Designing a minibinder for an alkyl sulfatase dimerisation domain

The target is an alkyl sulfatase dimerisation domain-containing protein from the PVC group.

Target sequence: MEPLAPSESGPGAVAEIFTEASRDRMTAARKALAYLQAQSEPQTLIDAARRLVFLKGDDPHDYKFSSAVLEDYYHVSPAWRDRYLAASLFLLPGAGDRDNDLVKRARAAFQA

Starting binder: MRLRERLREFLKALAELLEEVREEIDHMIRMFDSWADSEDEDDSEDSGYDGTFGQLRQFVLYVLNRRQ

The predicted pose of the binder on its target:
């Protein structure tokens, strides 16, 4: 996996990464890798991922596996943690994915 | 894309990073595929699926923490 610099920086790069995750997961992973290698704080990426798991996850294992992977980032050695988290873009939901049924029902109730 | 397909792709990406344990990861992918084919099975299948993921998680952490 070769890094690929996102077009945006900071929070914009994170938004770009998760938008790409719904289109081309390898490209999203490569952008995440470049982002993580350039940043000392992965928290913005991890927080965005957790938000999307809540909005898009539709299987109990989505929550369990995604949560485990995002927590395990902090338990992986510094030499490998960025590549591990970048690879997790194949597991994590993208920003363009459909909202889960719970979120859809909640949004409909508030609009009505 | 369904969770099992995403998990399979994640494991393939890990196998490329971790070539030395590729065969073990490929074995685990086959185990997940076997259980995923029985998605409408009872709770015992669900427990085996969780157990296999737990074993994978521990193994991956072990390998990644030994590498420089």
């Amino acid at each position: 996996m070769e890094p690929l610099a996102p077009s945006e920086s900071g929070p914009g790069a994170v938004a770009e990464i998760f938008t790409e995750a719904s289109r081309d997961r390898m490209t999203a992973a490569r952008k995440a890798l470049a982002y993580l290698q350039a940043q000392s704080e992965p928290q913005t990426l991890i927080d965005a991922a957790r938000r999307l798991v809540f909005l898009k996850g539709d299987d109990p294992h989505d929550y369990k596996f995604s949560s485990a992977v995002l927590e395990d980032y902090y338990h992986v050695s510094p030499a490998w943690r960025d590549r591990y988290l970048a690879a997790s873009l194949f597991l994590l939901p993208g920003a363009g994915d459909r909202d889960n049924d719970l979120v859809k029902r909640a949004r409909a109730a508030f609009q009505a | 894309m369904r969770l099992r397909e995403r998990l399979r792709e994640f494991l393939k990406a890990l196998a490329e990073l971790l070539e030395e344990v590729r065969e073990e990861i490929d074995h685990m992918i086959r185990m997940f595929d076997s259980w995923a084919d029985s998605e409408d099975e009872d709770d015992s299948e669900d427990s085996g699926y969780d157990g296999t993921f737990g074993q994978l998680r521990q193994f991956v952490l072990y390998v990644l923490n030994r590498r420089q």

Nothing here is measured in a laboratory; every structure and every outcome is a computed prediction.

1. What happens when the binder's third helix takes Tyr49 to Phe, Arg57 to Leu and Leu64 to Asp? On the target, Tyr49 touches His61 and Phe65, Arg57 forms a salt bridge with Asp72, and Leu64 rests on Val76, Trp80 and Tyr84. Predicted binding is weaker than for the starting binder, the current parent, and no reliable pose emerges. Losing a salt bridge and putting charge against a hydrophobic patch could both contribute.

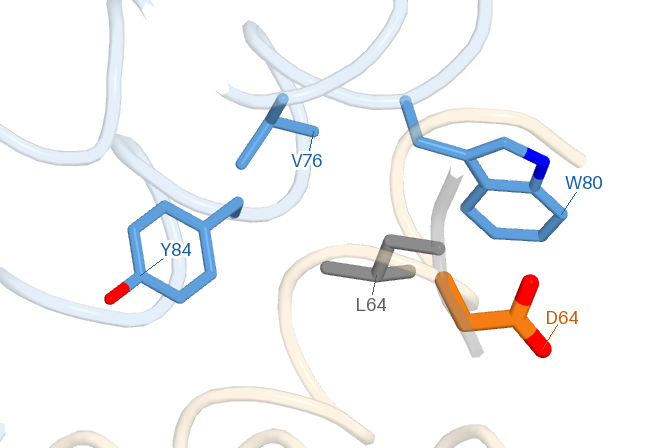
Leu64 to Asp on the parent's pose near target Val76, Trp80 and Tyr84, with the old side chain gray, the new orange and target residues blue. These views use one predicted model apiece and draw its polar contacts as dashes; the text counts only contacts that most of the models share.

2. What about Arg6 to Leu with Leu64 to Phe? Arg6 pairs with target Asp62 and hydrogen-bonds to Leu91's backbone, while Leu64 sits against Trp80. The design has weaker predicted binding and an uncertain placement. Leucine cannot make arginine's polar bonds, and phenylalanine may crowd position 64.

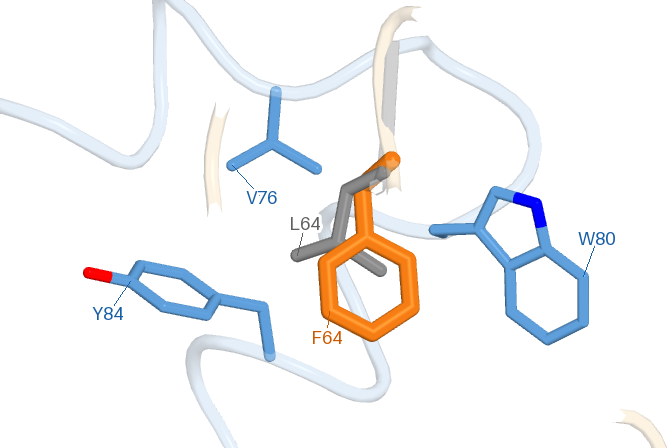
Leu64 to Phe beside target Val76, Trp80 and Tyr84.

3. How do Leu7 to Phe, Phe10 to Leu and Tyr49 to Arg fare? Leu7 and Tyr49 share target Phe65, and Phe10 contacts Val69, Tyr84, Ala87, Ser88 and Leu91. Predicted binding weakens. There is no dependable pose to inspect, but redistributing bulk and adding charge may spoil the hydrophobic fit.

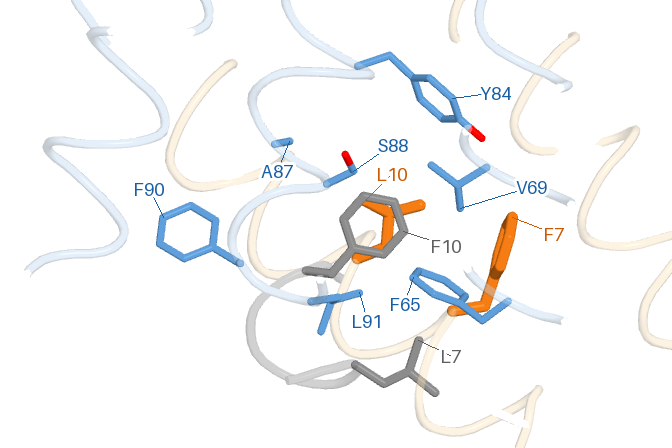
Phe10 to Leu and Leu7 to Phe near target Phe65, Tyr84 and Leu91.

4. What follows from Leu14 to Glu, Phe53 to Lys and Asn65 to Met? Leu14 lies on target Tyr84 and Ala87, Phe53 on Phe65 and Ala68, and Asn65 hydrogen-bonds to the backbone of His75 and Ser77. The prediction is weaker binding, with no settled arrangement. Burying two charges is probably costly, and methionine cannot replace asparagine's hydrogen bonds.

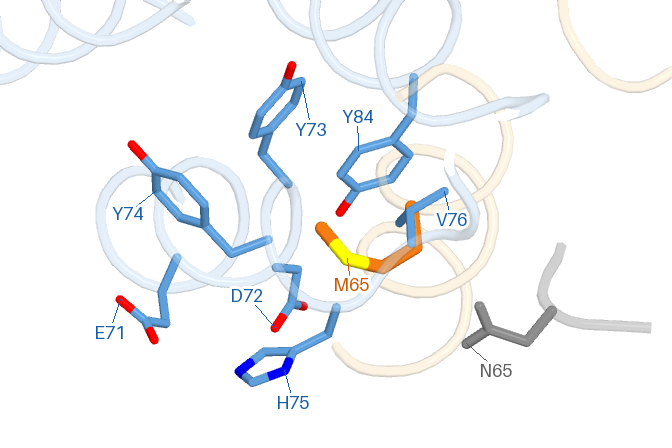
Asn65 to Met on the parent's pose near target His75 and Val76.

5. Where do Arg6 to Met, Leu14 to Gly and Leu61 to Lys lead? These residues meet target Asp62, Tyr84 and Asp72, respectively. Binding is predicted to be weaker, and the pose is unreliable. Lysine might suit Asp72, but perhaps not enough to offset losing the charge at 6 and the side chain at 14.

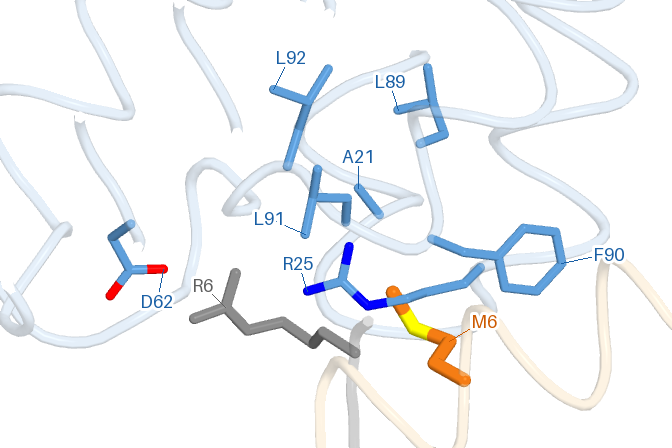
Arg6 to Met on the parent's pose near target Asp62 and Leu91.

6. What do Arg6 to Lys and Glu9 to Gly do? Arg6 engages target Asp62 and Leu91, and Glu9 leans on Phe90. Predicted binding is much stronger, and this design becomes the parent. Lys6 keeps the salt bridge but leaves Leu91, while Gly9 only grazes Phe90. Further along, binder Glu16 gains a backbone hydrogen bond with target Met1, and Leu17 reaches Ala86. The first helix may be settling differently, though neither substitution can be credited alone.

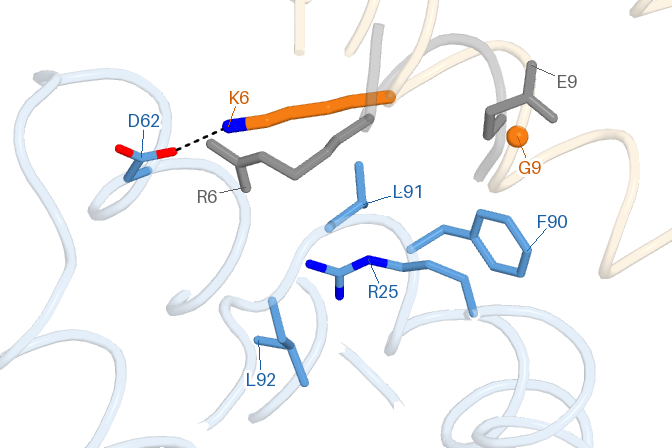
Arg6 to Lys and Glu9 to Gly near target Asp62, Phe90 and Leu91.

7. How does this parent respond to Leu17 to Phe and Leu61 to Glu? Leu17 touches target Met1, Arg83, Ala86 and Ala87, and Leu61 touches Asp72 and Tyr84. Much weaker binding is predicted, without a trustworthy pose. Repulsion between Glu61 and Asp72 is plausible; the effect of Phe17 cannot be separated here.

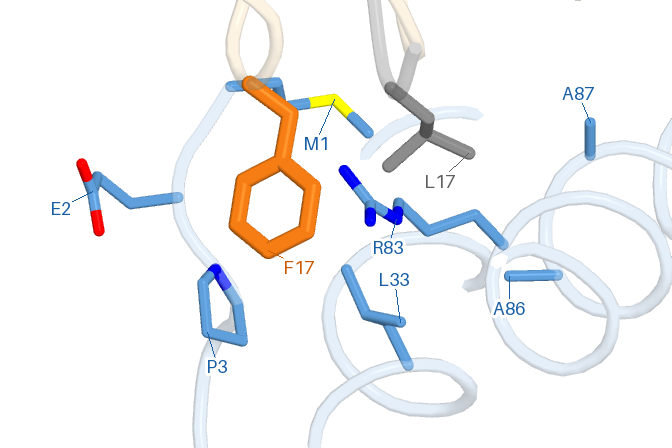
Leu17 to Phe on the parent's pose near target Met1, Leu33 and Arg83.

8. What comes of Glu20 to Arg with Asp50 to Ser? Glu20 pairs with target Arg83, while Asp50 pairs with Lys64 and hydrogen-bonds to His61. Predicted binding becomes far weaker, and the binder's position is uncertain. Both salt bridges lose their acid, and Arg20 would probably repel Arg83.

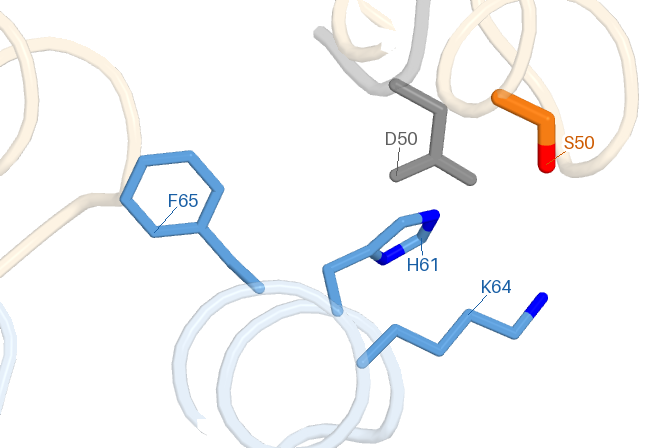
Asp50 to Ser beside target His61, Lys64 and Phe65.

9. And Leu7 to Tyr with Leu61 to Phe? Leu7 contacts target Phe65, and Leu61 lies against Asp72 and Tyr84. This pair gives far weaker predicted binding and no convincing complex. One or both rings may be too bulky for the space a leucine occupies.

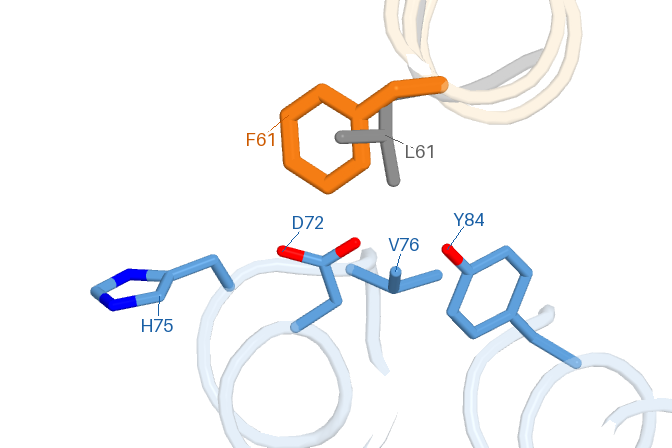
Leu61 to Phe near target Asp72, His75, Val76 and Tyr84.

10. What is the effect of Leu14 to Met and Glu16 to Val? Leu14 covers target Tyr84 and Ala87, and Glu16 touches Met1 and Met26. Predicted binding is much weaker. Met14 keeps both partners and Val16 keeps Met1, but the Met26 contact goes, as does binder Glu20's salt bridge. These changes hardly explain so large a drop, though valine's poor helix-forming tendency may contribute.

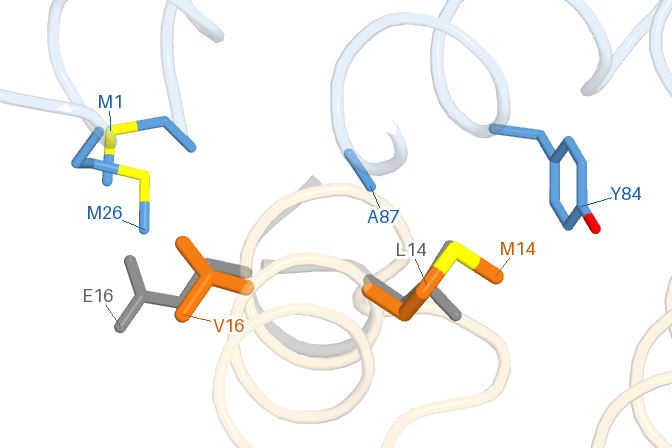
Leu14 to Met and Glu16 to Val near target Met1, Met26, Tyr84 and Ala87.

11. How do Leu3 to Met, Leu17 to Phe and Glu19 to Pro work out? Leu3 touches target His61, Leu17 sits among Met1, Arg83, Ala86 and Ala87, and Glu19, in a loop, brushes Met1. Predicted binding is stronger, so all three are carried forward. Met3 adds Phe65, Pro19 skims Arg83, and Phe17 extends to Met26, Ala29, Arg30 and Leu33. The ring plausibly fills a pocket that leucine only enters, which also makes Glu61 the likelier problem in design 7.

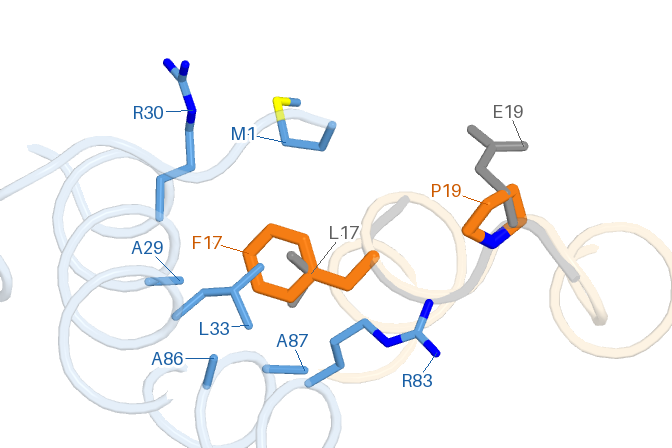
Leu17 to Phe and Glu19 to Pro near target Ala29, Arg30, Leu33 and Arg83.

12. What difference do two hydroxyls make, through Phe17 to Tyr and Phe53 to Tyr? Phe17 occupies that pocket, and Phe53 lies on target Phe65, Ala68 and Val69. Binding is predicted to be far weaker. Tyr17 retains only Met1 and Arg83, and Tyr53 only Phe65. These largely nonpolar sites probably offer a hydroxyl neither room nor a good partner.

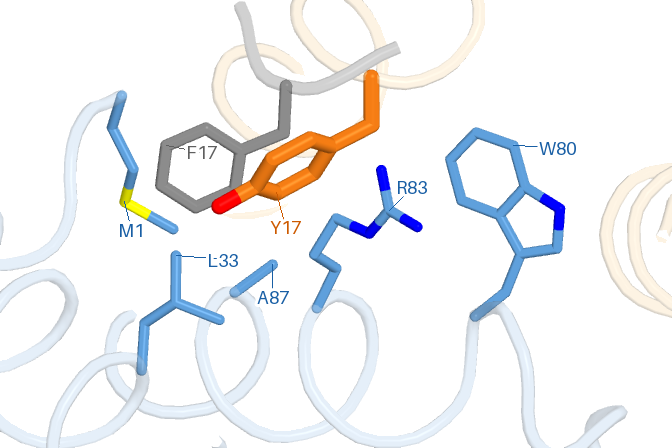
Phe17 to Tyr near target Met1, Leu33 and Arg83, with the parent laid onto the new pose.

13. What about Leu14 to Phe, Glu20 to Leu and Arg57 to Tyr? Leu14 touches target Tyr84 and Ala87, while Glu20 and Arg57 pair with Arg83 and Asp72. The result is much weaker predicted binding, with no credible pose. Removing two salt bridges is a likely cause, and Phe14 may add crowding.

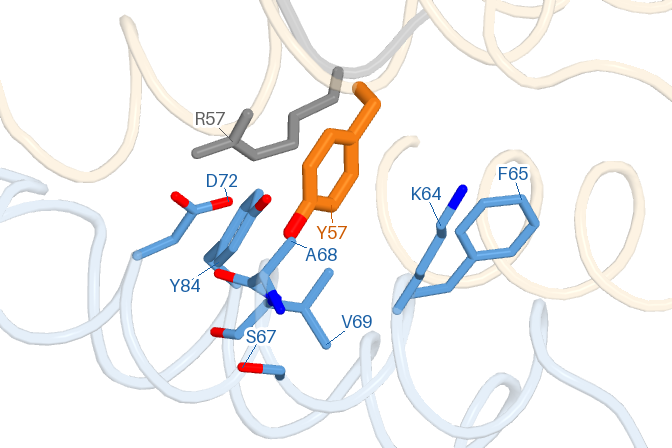
Arg57 to Tyr on the parent's pose near target Ala68 and Asp72.

14. Where do Met3 to Phe, Gly9 to Glu and Phe17 to Met take us? Met3 contacts target His61 and Phe65, Gly9 scarcely reaches Phe90, and Phe17 sits in its pocket. Predicted binding weakens. Phe3 adds Asp62 and Leu91, and Glu9 rests on Phe90, but Met17 misses Met26, Arg30 and Leu33, and binder Glu16 lets go of Met1. Losses around the pocket seem to outweigh the gains.

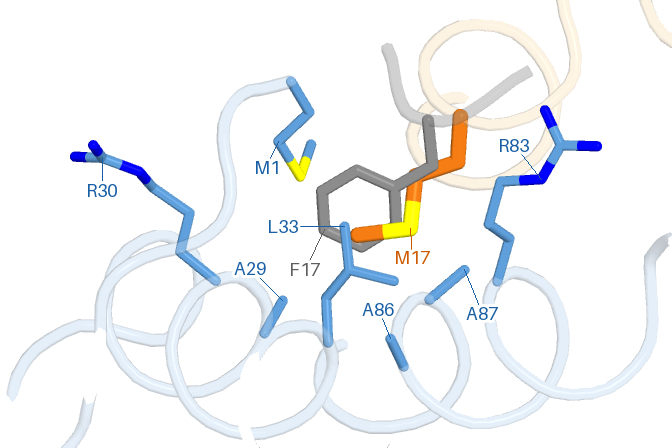
Phe17 to Met among target Met1, Ala29, Leu33 and Arg83.

15. What happens with Tyr49 to Lys and Arg67 to Lys? Tyr49 lies against target His61 and Phe65, and Arg67 against Trp80. The design shows weaker predicted binding. Lys49 makes no lasting target contact, Lys67 hardly meets Trp80, and binder Asp50 loses its bonds to His61 and Lys64. The tyrosine ring may help hold this stretch of helix against the target.

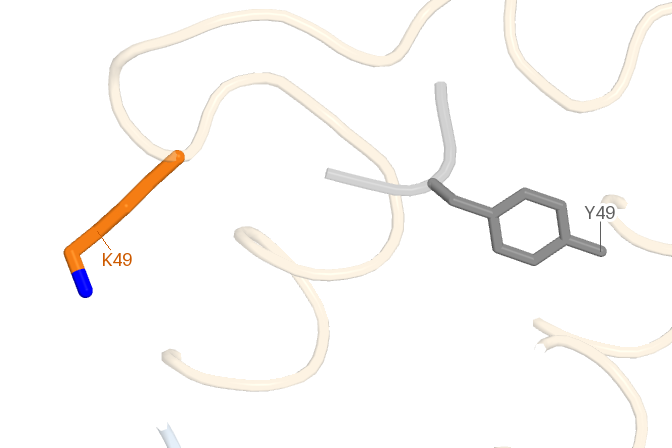
Tyr49 to Lys, with the parent laid onto the new pose and no target residue close enough to draw.

16. How do Phe10 to Val, Ala13 to Phe and Glu20 to Val fare? Phe10 touches target Tyr84, Ala87, Ser88 and Leu91, Ala13 touches Ala87 and Phe90, and Glu20 pairs with Arg83. Predicted binding is far weaker, and no clear pose forms. Val10 may be too short and Phe13 too large, while Val20 cannot make the salt bridge.

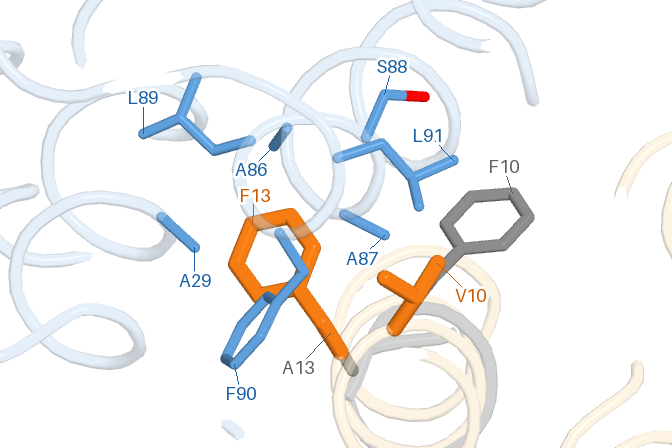
Phe10 to Val and Ala13 to Phe on the parent's pose near target Ala87, Phe90 and Leu91.

17. What results from Glu16 to Val, Leu18 to Met and Phe53 to Met? Glu16 bonds to the backbone of target Met1, Leu18 touches Trp80 and Arg83, and Phe53 spans Phe65, Ala68 and Val69. Weaker binding is predicted. Met18 adds Tyr84, but Val16 loses the backbone bond and Met53 keeps only Phe65. Methionine probably covers that surface less well than a flat ring.

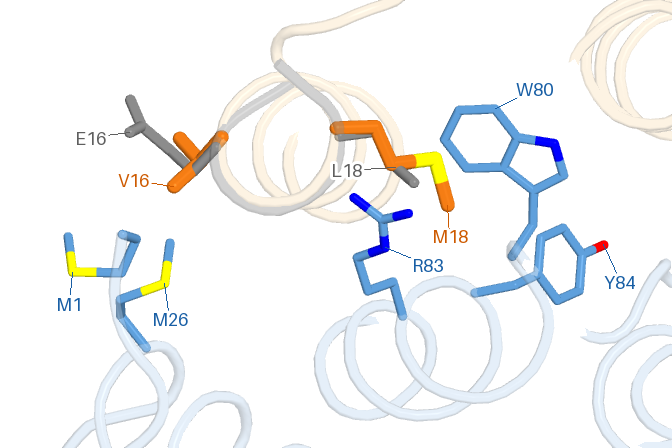
Leu18 to Met and Glu16 to Val near target Met1, Trp80, Arg83 and Tyr84.

18. And Phe10 to Met with Glu16 to Leu? Phe10 sits among target Tyr84, Ala87, Ser88 and Leu91, and Glu16 against Met1. Predicted binding strengthens, making this design the parent. Both new residues keep the same partners, and small gains elsewhere come with small losses, so the contacts leave the result unexplained. Flexible methionine may fit more comfortably, or leucine may suit Met1 while supporting the helix better than valine.

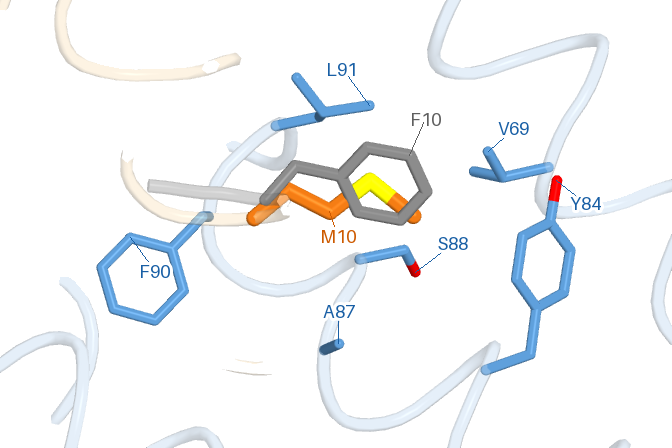
Phe10 to Met among target Tyr84, Ala87, Ser88 and Leu91.

19. What do Met3 to Glu, Leu18 to Glu and Asp46 to Glu bring? Met3 touches target His61, Asp62 and Phe65, Leu18 touches Trp80 and Arg83, and Asp46 brushes His61. Predicted binding is much weaker. Glu46 settles on His61, and Glu18 pairs with Arg83, but Glu20 loses that partner. Glu3 lands close to target Asp59 and Asp62, where repulsion is a likely cost.

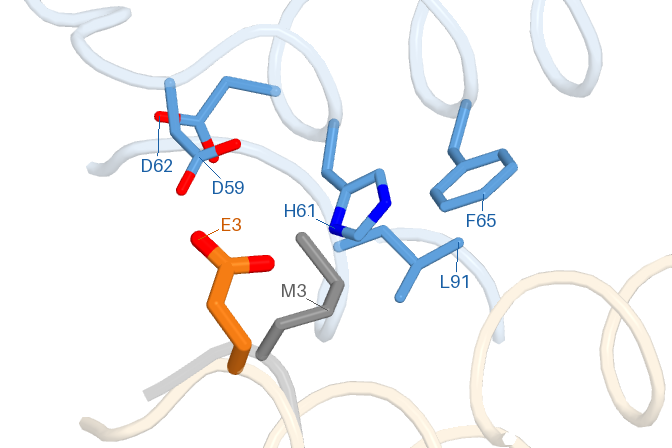
Met3 to Glu near target Asp59, His61, Asp62 and Phe65.

Design 18 is the best overall, with much stronger predicted binding than the start. It carries Leu3 to Met, Arg6 to Lys, Glu9 to Gly, Phe10 to Met, Glu16 to Leu, Leu17 to Phe and Glu19 to Pro.

Final binder: MRMREKLRGMLKALALFLPEVREEIDHMIRMFDSWADSEDEDDSEDSGYDGTFGQLRQFVLYVLNRRQ

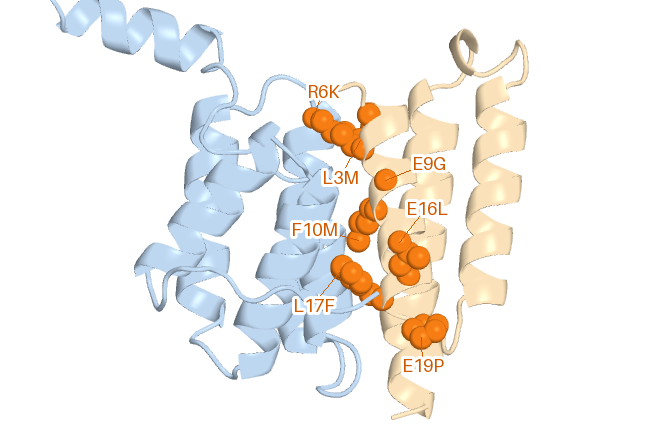
The whole final complex, with the target pale blue, the binder pale orange and side chains that differ from the start as orange spheres.

What, then, does this target want? Substitutions always come in groups here, so individual preferences are inferences. The predictions favor a hydrophobic center: binder Met10, Leu14 and a small Ala13 around target Ala87, with Phe17 reaching toward Ala29 and Leu33 and Leu16 against Met1. Binder Met3, Tyr49 and Phe53 cover target Phe65, while Leu18 and Leu64 meet Trp80.

Around that center they favor matched charges, with binder Lys6, Glu20, Asp50 and Arg57 facing target Asp62, Arg83, Lys64 and Asp72, respectively, and binder Asn65 bonding to the backbone of His75 and Ser77. They disfavor breaking those pairs, acids at binder positions 3 and 61, tyrosine at 17 and 53, valine at 16, and charge in place of the central hydrophobic side chains.